Q: How does a binder grip a site where greasy helix faces and hydrophobic loops lie among charged side chains? It has to cover the nonpolar surface without leaving polar groups stripped of water and unpartnered. The target here is a PH domain-containing protein from Bacteroidaceae, possibly one domain of it, and the binder is a 91-residue minibinder.

Target sequence: MALPGLGLAIATTVYIYNSLCYVSLTDNSLIIRHKSNDKQKTVYSFSEIDAVIFEYSFLEGWKIGIRQGYIRKDYSILLMGKKELGELKKDLESYGIHVWTL

Starting binder: NNGDDEDAEIYRRTAENVVDNKRDAAKMILKQARRMLKKAPKGSKAAKTLRRYIRAIKSHFKGAKKDAKAGNLLLVAAHRTQMYFIHVAIQ

Predicted starting complex, target first:
């Protein structure tokens, strides 16, 4: 371990842990929930979503980007595996939402 | 059924997902480190460091897999942090 030491390692670990999200769908919305605090959620109505983007980040793993007009917000969905991501993509497409994987 | 059973199933799926994601990251780092090791002069400090990094990535992946199955997501995040630092170090 030849890097900046314990403080940075702890801060990075806490950042990754607090950034862990998972995604669920209702009939008309996409819900982002943070694993570290299940009371923290963000709800996107399907009618407000222009596109959903899946993108891999080495630090955060797979991320889901929610585009609303010119604004895009990204969430780490490291807790979702390839099977669950495939199912989520299929479900979003069945609701008529544009889905991109980068 | 009751909430305990549903929570256990969500927890189990989360562990499997984390293992899948860690495997992909480990494969990427190992592939790059092994390519660099082939180019490094035999017996050099670079070759020794790269072999140490390869062992560390394998160890962190094994640890993350064990911790994910046990539900210790904070410890999984710690292993991912170490893998990230190694990834940065070999760039």
């Amino acid at each position: 371990m030849a890097l900046p030491g314990l403080g940075l390692a702890i801060a990075t670990t806490v950042y990754i842990y607090n950034s862990l999200c998972y995604v669920s769908l209702t009939d008309n919305s996409l819900i982002i929930r943070h694993k570290s605090n299940d009371k923290q959620k963000t709800v996107y109505s399907f009618s407000e979503i222009d596109a959903v983007i899946f993108e891999y980040s080495f630090l955060e793993g797979w991320k889901i980007g929610i585009r609303q007009g010119y604004i895009r917000k990204d969430y780490s969905i490291l807790l979702m595996g390839k099977k669950e991501l495939g199912e989520l993509k299929k479900d979003l497409e069945s609701y008529g939402i544009h889905v991109w994987t980068l | 059924n009751n909430g305990d059973d549903e929570d256990a199933e969500i927890y189990r799926r989360t562990a499997e997902n984390v293992v899948d994601n860690k495997r992909d990251a480990a494969k990427m780092i190992l592939k790059q480190a092994r390519r660099m090791l082939k180019k490094a002069p035999k017996g050099s400090k670079a070759a020794k460091t790269l072999r140490r990094y390869i062992r560390a990535i394998k160890s962190h992946f094994k640890g993350a897999k064990k911790d994910a199955k046990a539900g210790n997501l904070l410890l999984v995040a710690a292993h991912r942090t170490q893998m990230y630092f190694i990834h940065v170090a070999i760039q």

A: Every structure here is computed, and each effect on binding is inferred from those models rather than measured.

Q: What does N to E at position 21, in the binder's first helix, do?

A: It is predicted to be deleterious. Neither the start nor this candidate has a reliable placement on the target, so contacts cannot explain why. The start remains the running best.

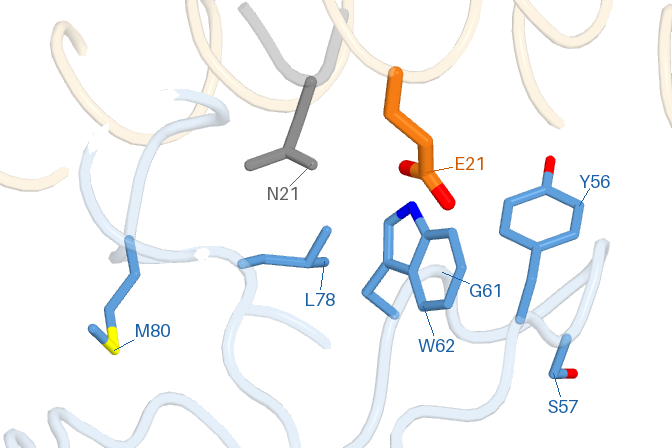
N to E at position 21, with the old side chain gray, the new one orange, and target residues including Y56, L78 and M80 blue. Throughout, dashed lines are the polar contacts of just the one model drawn; the text counts only contacts that most of the models share.

Q: And T to N at position 81 with Q to V at position 82, in the third helix?

A: Predicted affinity is lower, and both are dropped. The docking is still uncertain, and neither substitution can be blamed individually.

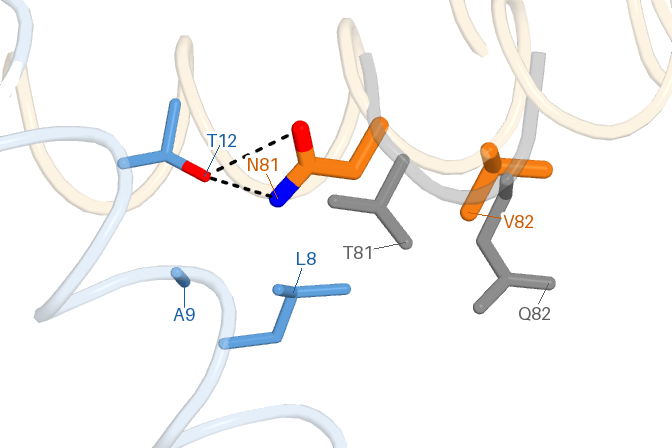
T to N at position 81 and Q to V at position 82 near target L8, A9 and T12, with the old binder overlaid on the new pose.

Q: What about K to L at position 22, in the first helix?

A: The modelled interaction gets far stronger, making this the running best. The binder now has a defined placement, yet its L22 makes no consistent contact with the target. Leucine may help indirectly, perhaps by stabilizing the binder's own helices.

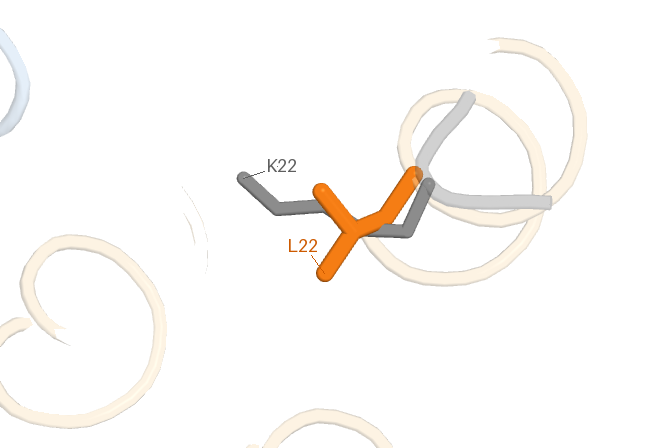
K to L at position 22, with no target residue near enough to draw.

Q: How does A to L at position 78, in the third helix, fare?

A: It is predicted to be strongly deleterious and is discarded. Binder A78 only grazes target T13, and with leucine the docking becomes uncertain. That slight contact does not explain so large a loss.

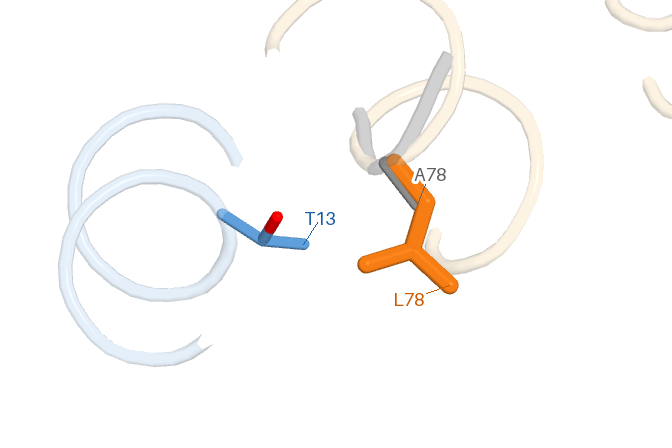
A to L at position 78 beside target T13, with the candidate overlaid on the earlier pose.

Q: What of A to L at position 77 with Q to F at position 82, on that same helix?

A: Predicted affinity is higher, and both join the running best. Binder L77 lies against target I16 and Y17, as the alanine does, while binder F82 rests on target A9, which glutamine only brushes. The binder shifts, so its L73 meets target L79 and its N21 loses its packing against target L78. Fuller hydrophobic coverage plausibly helps, but the credit belongs to the pair.

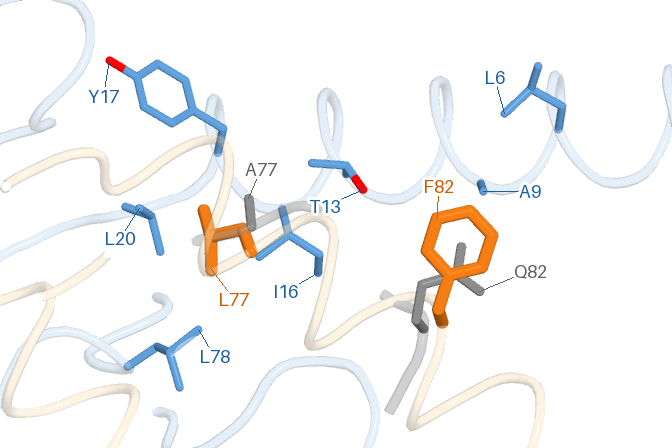
A to L at position 77 and Q to F at position 82, with target residues including A9, I16 and Y17.

Q: What does N to E at position 21 do in this background?

A: It is predicted to be neutral, so the running best stands. Binder N21 skims target L78, M80 and K82, whereas E21 packs against target Y56 and hydrogen-bonds to it. As the pose moves, binder D7 pairs with target K35, and binder I10 and Y11 reach target L79. However, binder N17 loses its hold on target L79 and G81, and binder D24 loses its salt bridge to target K82. The gains and losses may cancel.

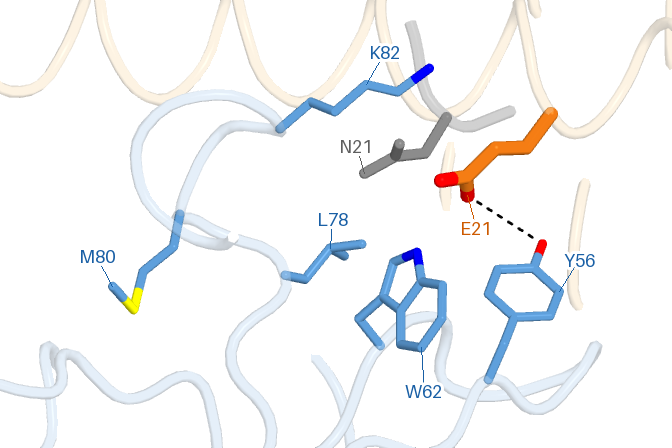
N to E at position 21 among target Y56, W62, L78, M80 and K82.

Q: And D to E at position 7, in the first helix, with F to Q at position 82?

A: Predicted affinity is about the same, and neither is kept. Binder D7 has no lasting contact, and E7 merely grazes target L25 and T26. Glutamine gives up most of binder F82's contact with target A9. This hints that binder L77 matters more in the earlier pair, though no candidate isolates it.

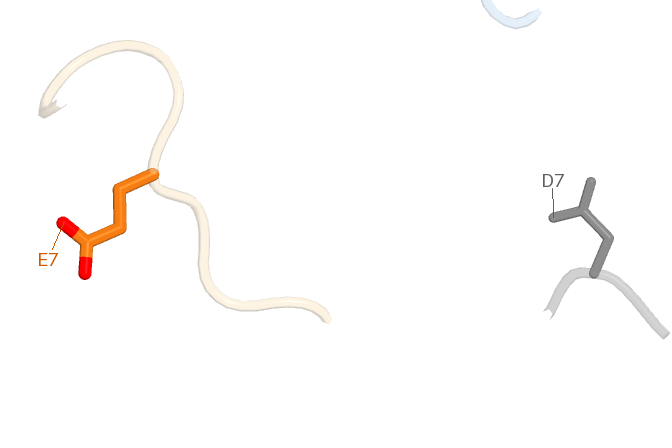
D to E at position 7, with the old binder overlaid on the new pose and no target residue near enough to draw.

Q: How about Y to E at position 11, in the first helix, with L to I at position 77?

A: The modelled interaction is essentially unchanged, and so the running best stays. Binder Y11 has no regular partner, while E11 forms a salt bridge with target K35. Binder I77 keeps leucine's contacts with target I16 and Y17 and adds T13. Isoleucine's poorer fit to a helix might offset these gains, but the effects cannot be separated.

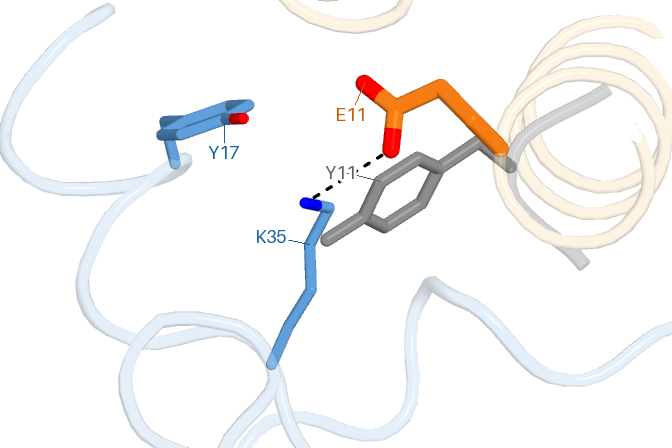
Y to E at position 11 with target Y17 and K35.

Q: What follows from L to R at position 74 with R to P at position 80, both in the third helix?

A: Predicted affinity is far lower, and the pair is rejected. Binder L74 normally leans on target Y17, while binder R80 hydrogen-bonds to the backbone of target F58 and L59 and lies against L78. The candidate has no dependable placement. Proline cannot make those bonds and tends to break helices, and arginine puts charge into a hydrophobic contact, so either could be responsible.

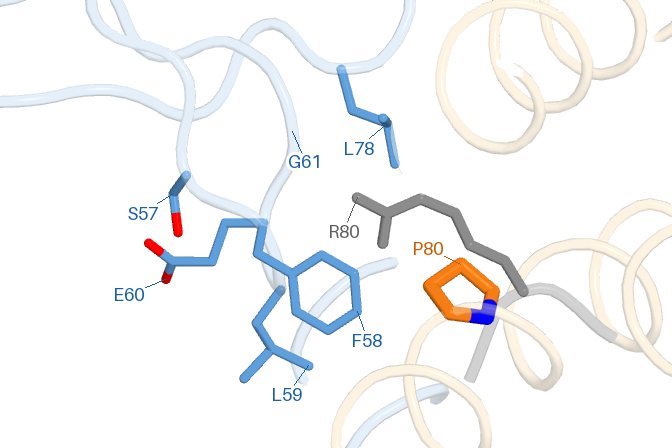
R to P at position 80, with target residues including F58, L59 and L78.

Q: And N to W at position 17, in the first helix, with R to V at position 80?

A: This pair is predicted to be highly deleterious and is left behind. Binder N17 hydrogen-bonds to the backbone of target L79 and nestles against M80 and G81, but the candidate no longer docks convincingly. Valine cannot replace binder R80's bonds to the target backbone, and tryptophan may be too bulky for the loop. Their shares of the loss are unknown.

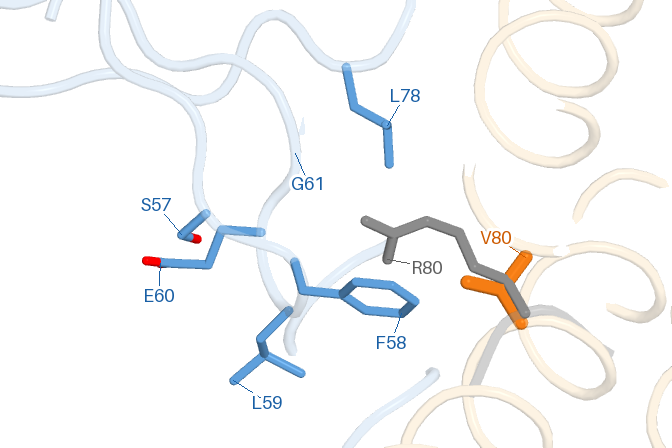
R to V at position 80 near target F58, L59 and E60, with the candidate overlaid on the earlier pose.

Q: What about N to H at position 17 alone?

A: The modelled interaction gets weaker, so asparagine stays. Binder H17 only brushes target G81, without the bond to target L79 or the packing against M80. Binder L73 also loses target L79. Asparagine's compact amide probably has the reach and geometry that this stretch of backbone needs.

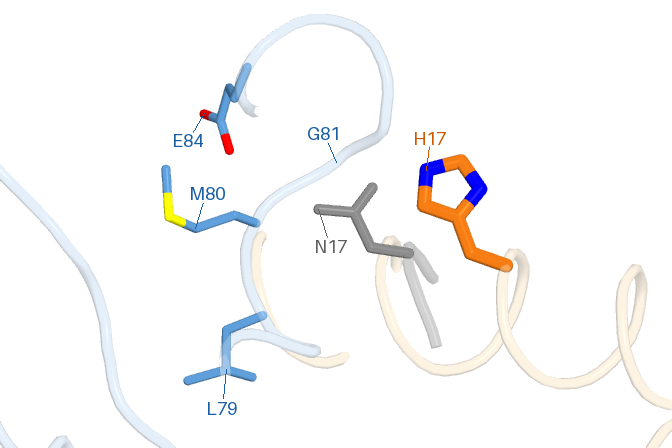
N to H at position 17 beside target L79, M80, G81 and E84.

Q: How does M to E at position 28, in the first helix, fare with T to F at position 81?

A: Predicted affinity is much lower, and neither carries forward. Binder M28 makes no persistent target contact, but binder T81 fits against target A9 and T12 and hydrogen-bonds to T13. The candidate's placement is unresolved. Phenylalanine removes the hydroxyl and may crowd the target helix, while glutamate could disturb the binder's own packing.

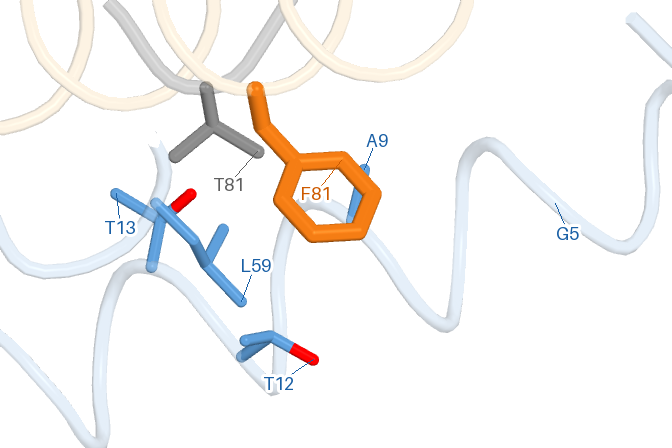
T to F at position 81, with target residues including A9, T12 and T13.

Q: What happens with Y to E at position 11 plus N to E at position 21?

A: The combination is predicted to be strongly beneficial and becomes the running best. Unlike the tyrosine, binder E11 hydrogen-bonds to target Y17 and both packs and forms a salt bridge with target K35. Binder E21 trades asparagine's glancing contacts for packing against target Y56.

The pose shifts too. Binder I10, T14 and R80 settle against target Y22, L78 and F58, respectively. Binder L73 leaves target K35 and L79, and binder R80 loses its backbone bond to target F58. On the same background, E21 alone and E11 alongside I77 are predicted to be neutral, so the two glutamates may cooperate to favor this arrangement.

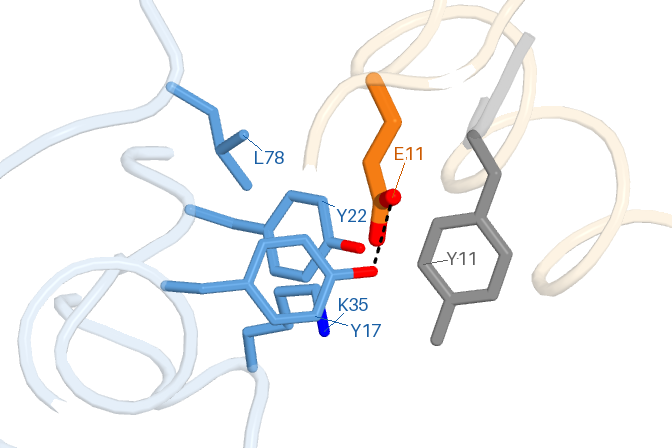
Y to E at position 11 with target Y17, Y22, K35 and L78.

Q: And A to F at position 78?

A: It is predicted to be neutral, and alanine stays. Binder A78 skims target T13, whereas F78 reaches target L6 without evident benefit. Since a large ring is tolerated here, size alone is unlikely to explain the leucine result, although the backgrounds differ.

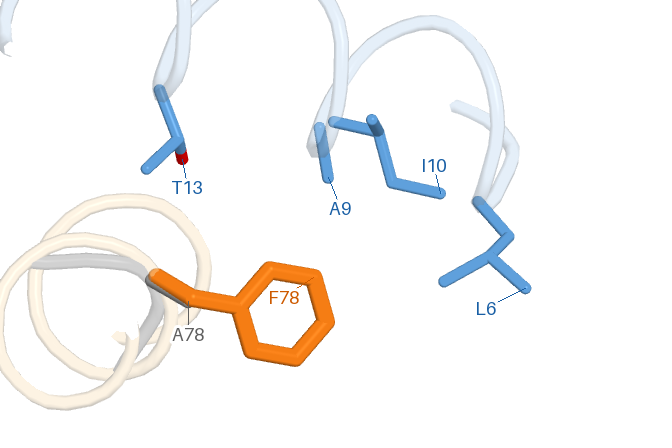
A to F at position 78 with target L6, A9, I10 and T13.

Q: What if D to E at position 7 accompanies A to F at position 78?

A: Predicted affinity hardly moves, so neither is adopted. Binder F78 again meets target L6. Binder E7 preserves aspartate's packing against target Y22 and salt bridge to R33, but comes near the like charge of target D38. Either acid appears to serve.

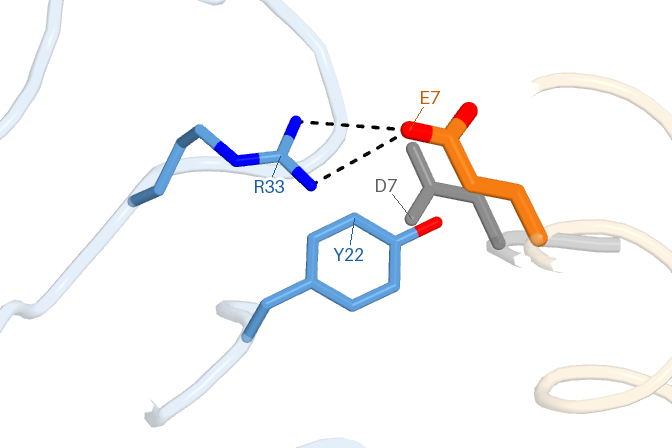
D to E at position 7 beside target Y22 and R33.

Q: What about R to Y at position 80 with H to Y at position 87, in the third helix?

A: The modelled interaction gets far weaker, leaving the running best in place. Binder R80 lies along target F58 and E60 and hydrogen-bonds to the L59 backbone, while binder H87 also rests on target F58. With both tyrosines, no trustworthy placement emerges. Losing arginine's flexible hydrogen-bond donor would fit all the results at position 80, but it is never replaced alone.

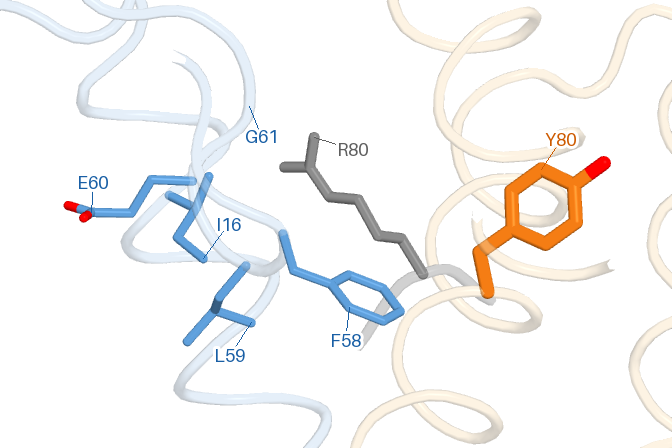
R to Y at position 80 near target F58, L59 and E60, with the candidate overlaid on the earlier pose.

Q: Which design comes out best overall?

A: The one carrying Y to E at position 11, N to E at position 21, K to L at position 22, A to L at position 77 and Q to F at position 82. Its predicted affinity is far higher than the start's, and its interface is confidently modelled.

Final binder: NNGDDEDAEIERRTAENVVDELRDAAKMILKQARRMLKKAPKGSKAAKTLRRYIRAIKSHFKGAKKDAKAGNLLLVLAHRTFMYFIHVAIQ

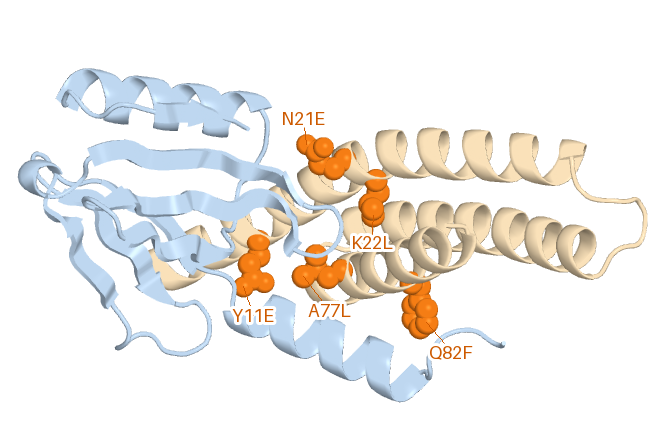
The whole final complex, with the target pale blue, the binder pale orange and side chains that differ from the start as orange spheres.

Q: So what does this target want from a binder?

A: The predictions favor a largely hydrophobic face on the third helix. Binder L73, L74 and L77 gather on target Y17, and binder F82 and F85 cover target A9, though F82 seems replaceable. Target F58 is surrounded by binder M83, Y84 and H87, with A25 and I29 from the first helix.

They also favor well-placed hydrogen bonds: a small amide at binder position 17 for the target L79 backbone and, less certainly, arginine at 80 for the target L59 backbone and threonine at 81 for target T13. Acids at binder positions 7 and 11 meet target R33 and K35. Glutamate at 21, against target Y56, is favored together with glutamate at 11, and leucine at 22 appears to help indirectly.

The models argue against histidine at 17 and leucine at 78. From paired substitutions only, they also caution against tryptophan at 17, arginine at 74 and replacing binder R80 or T81. An added contact does not by itself raise predicted affinity, so each substitution needs judging in its own background.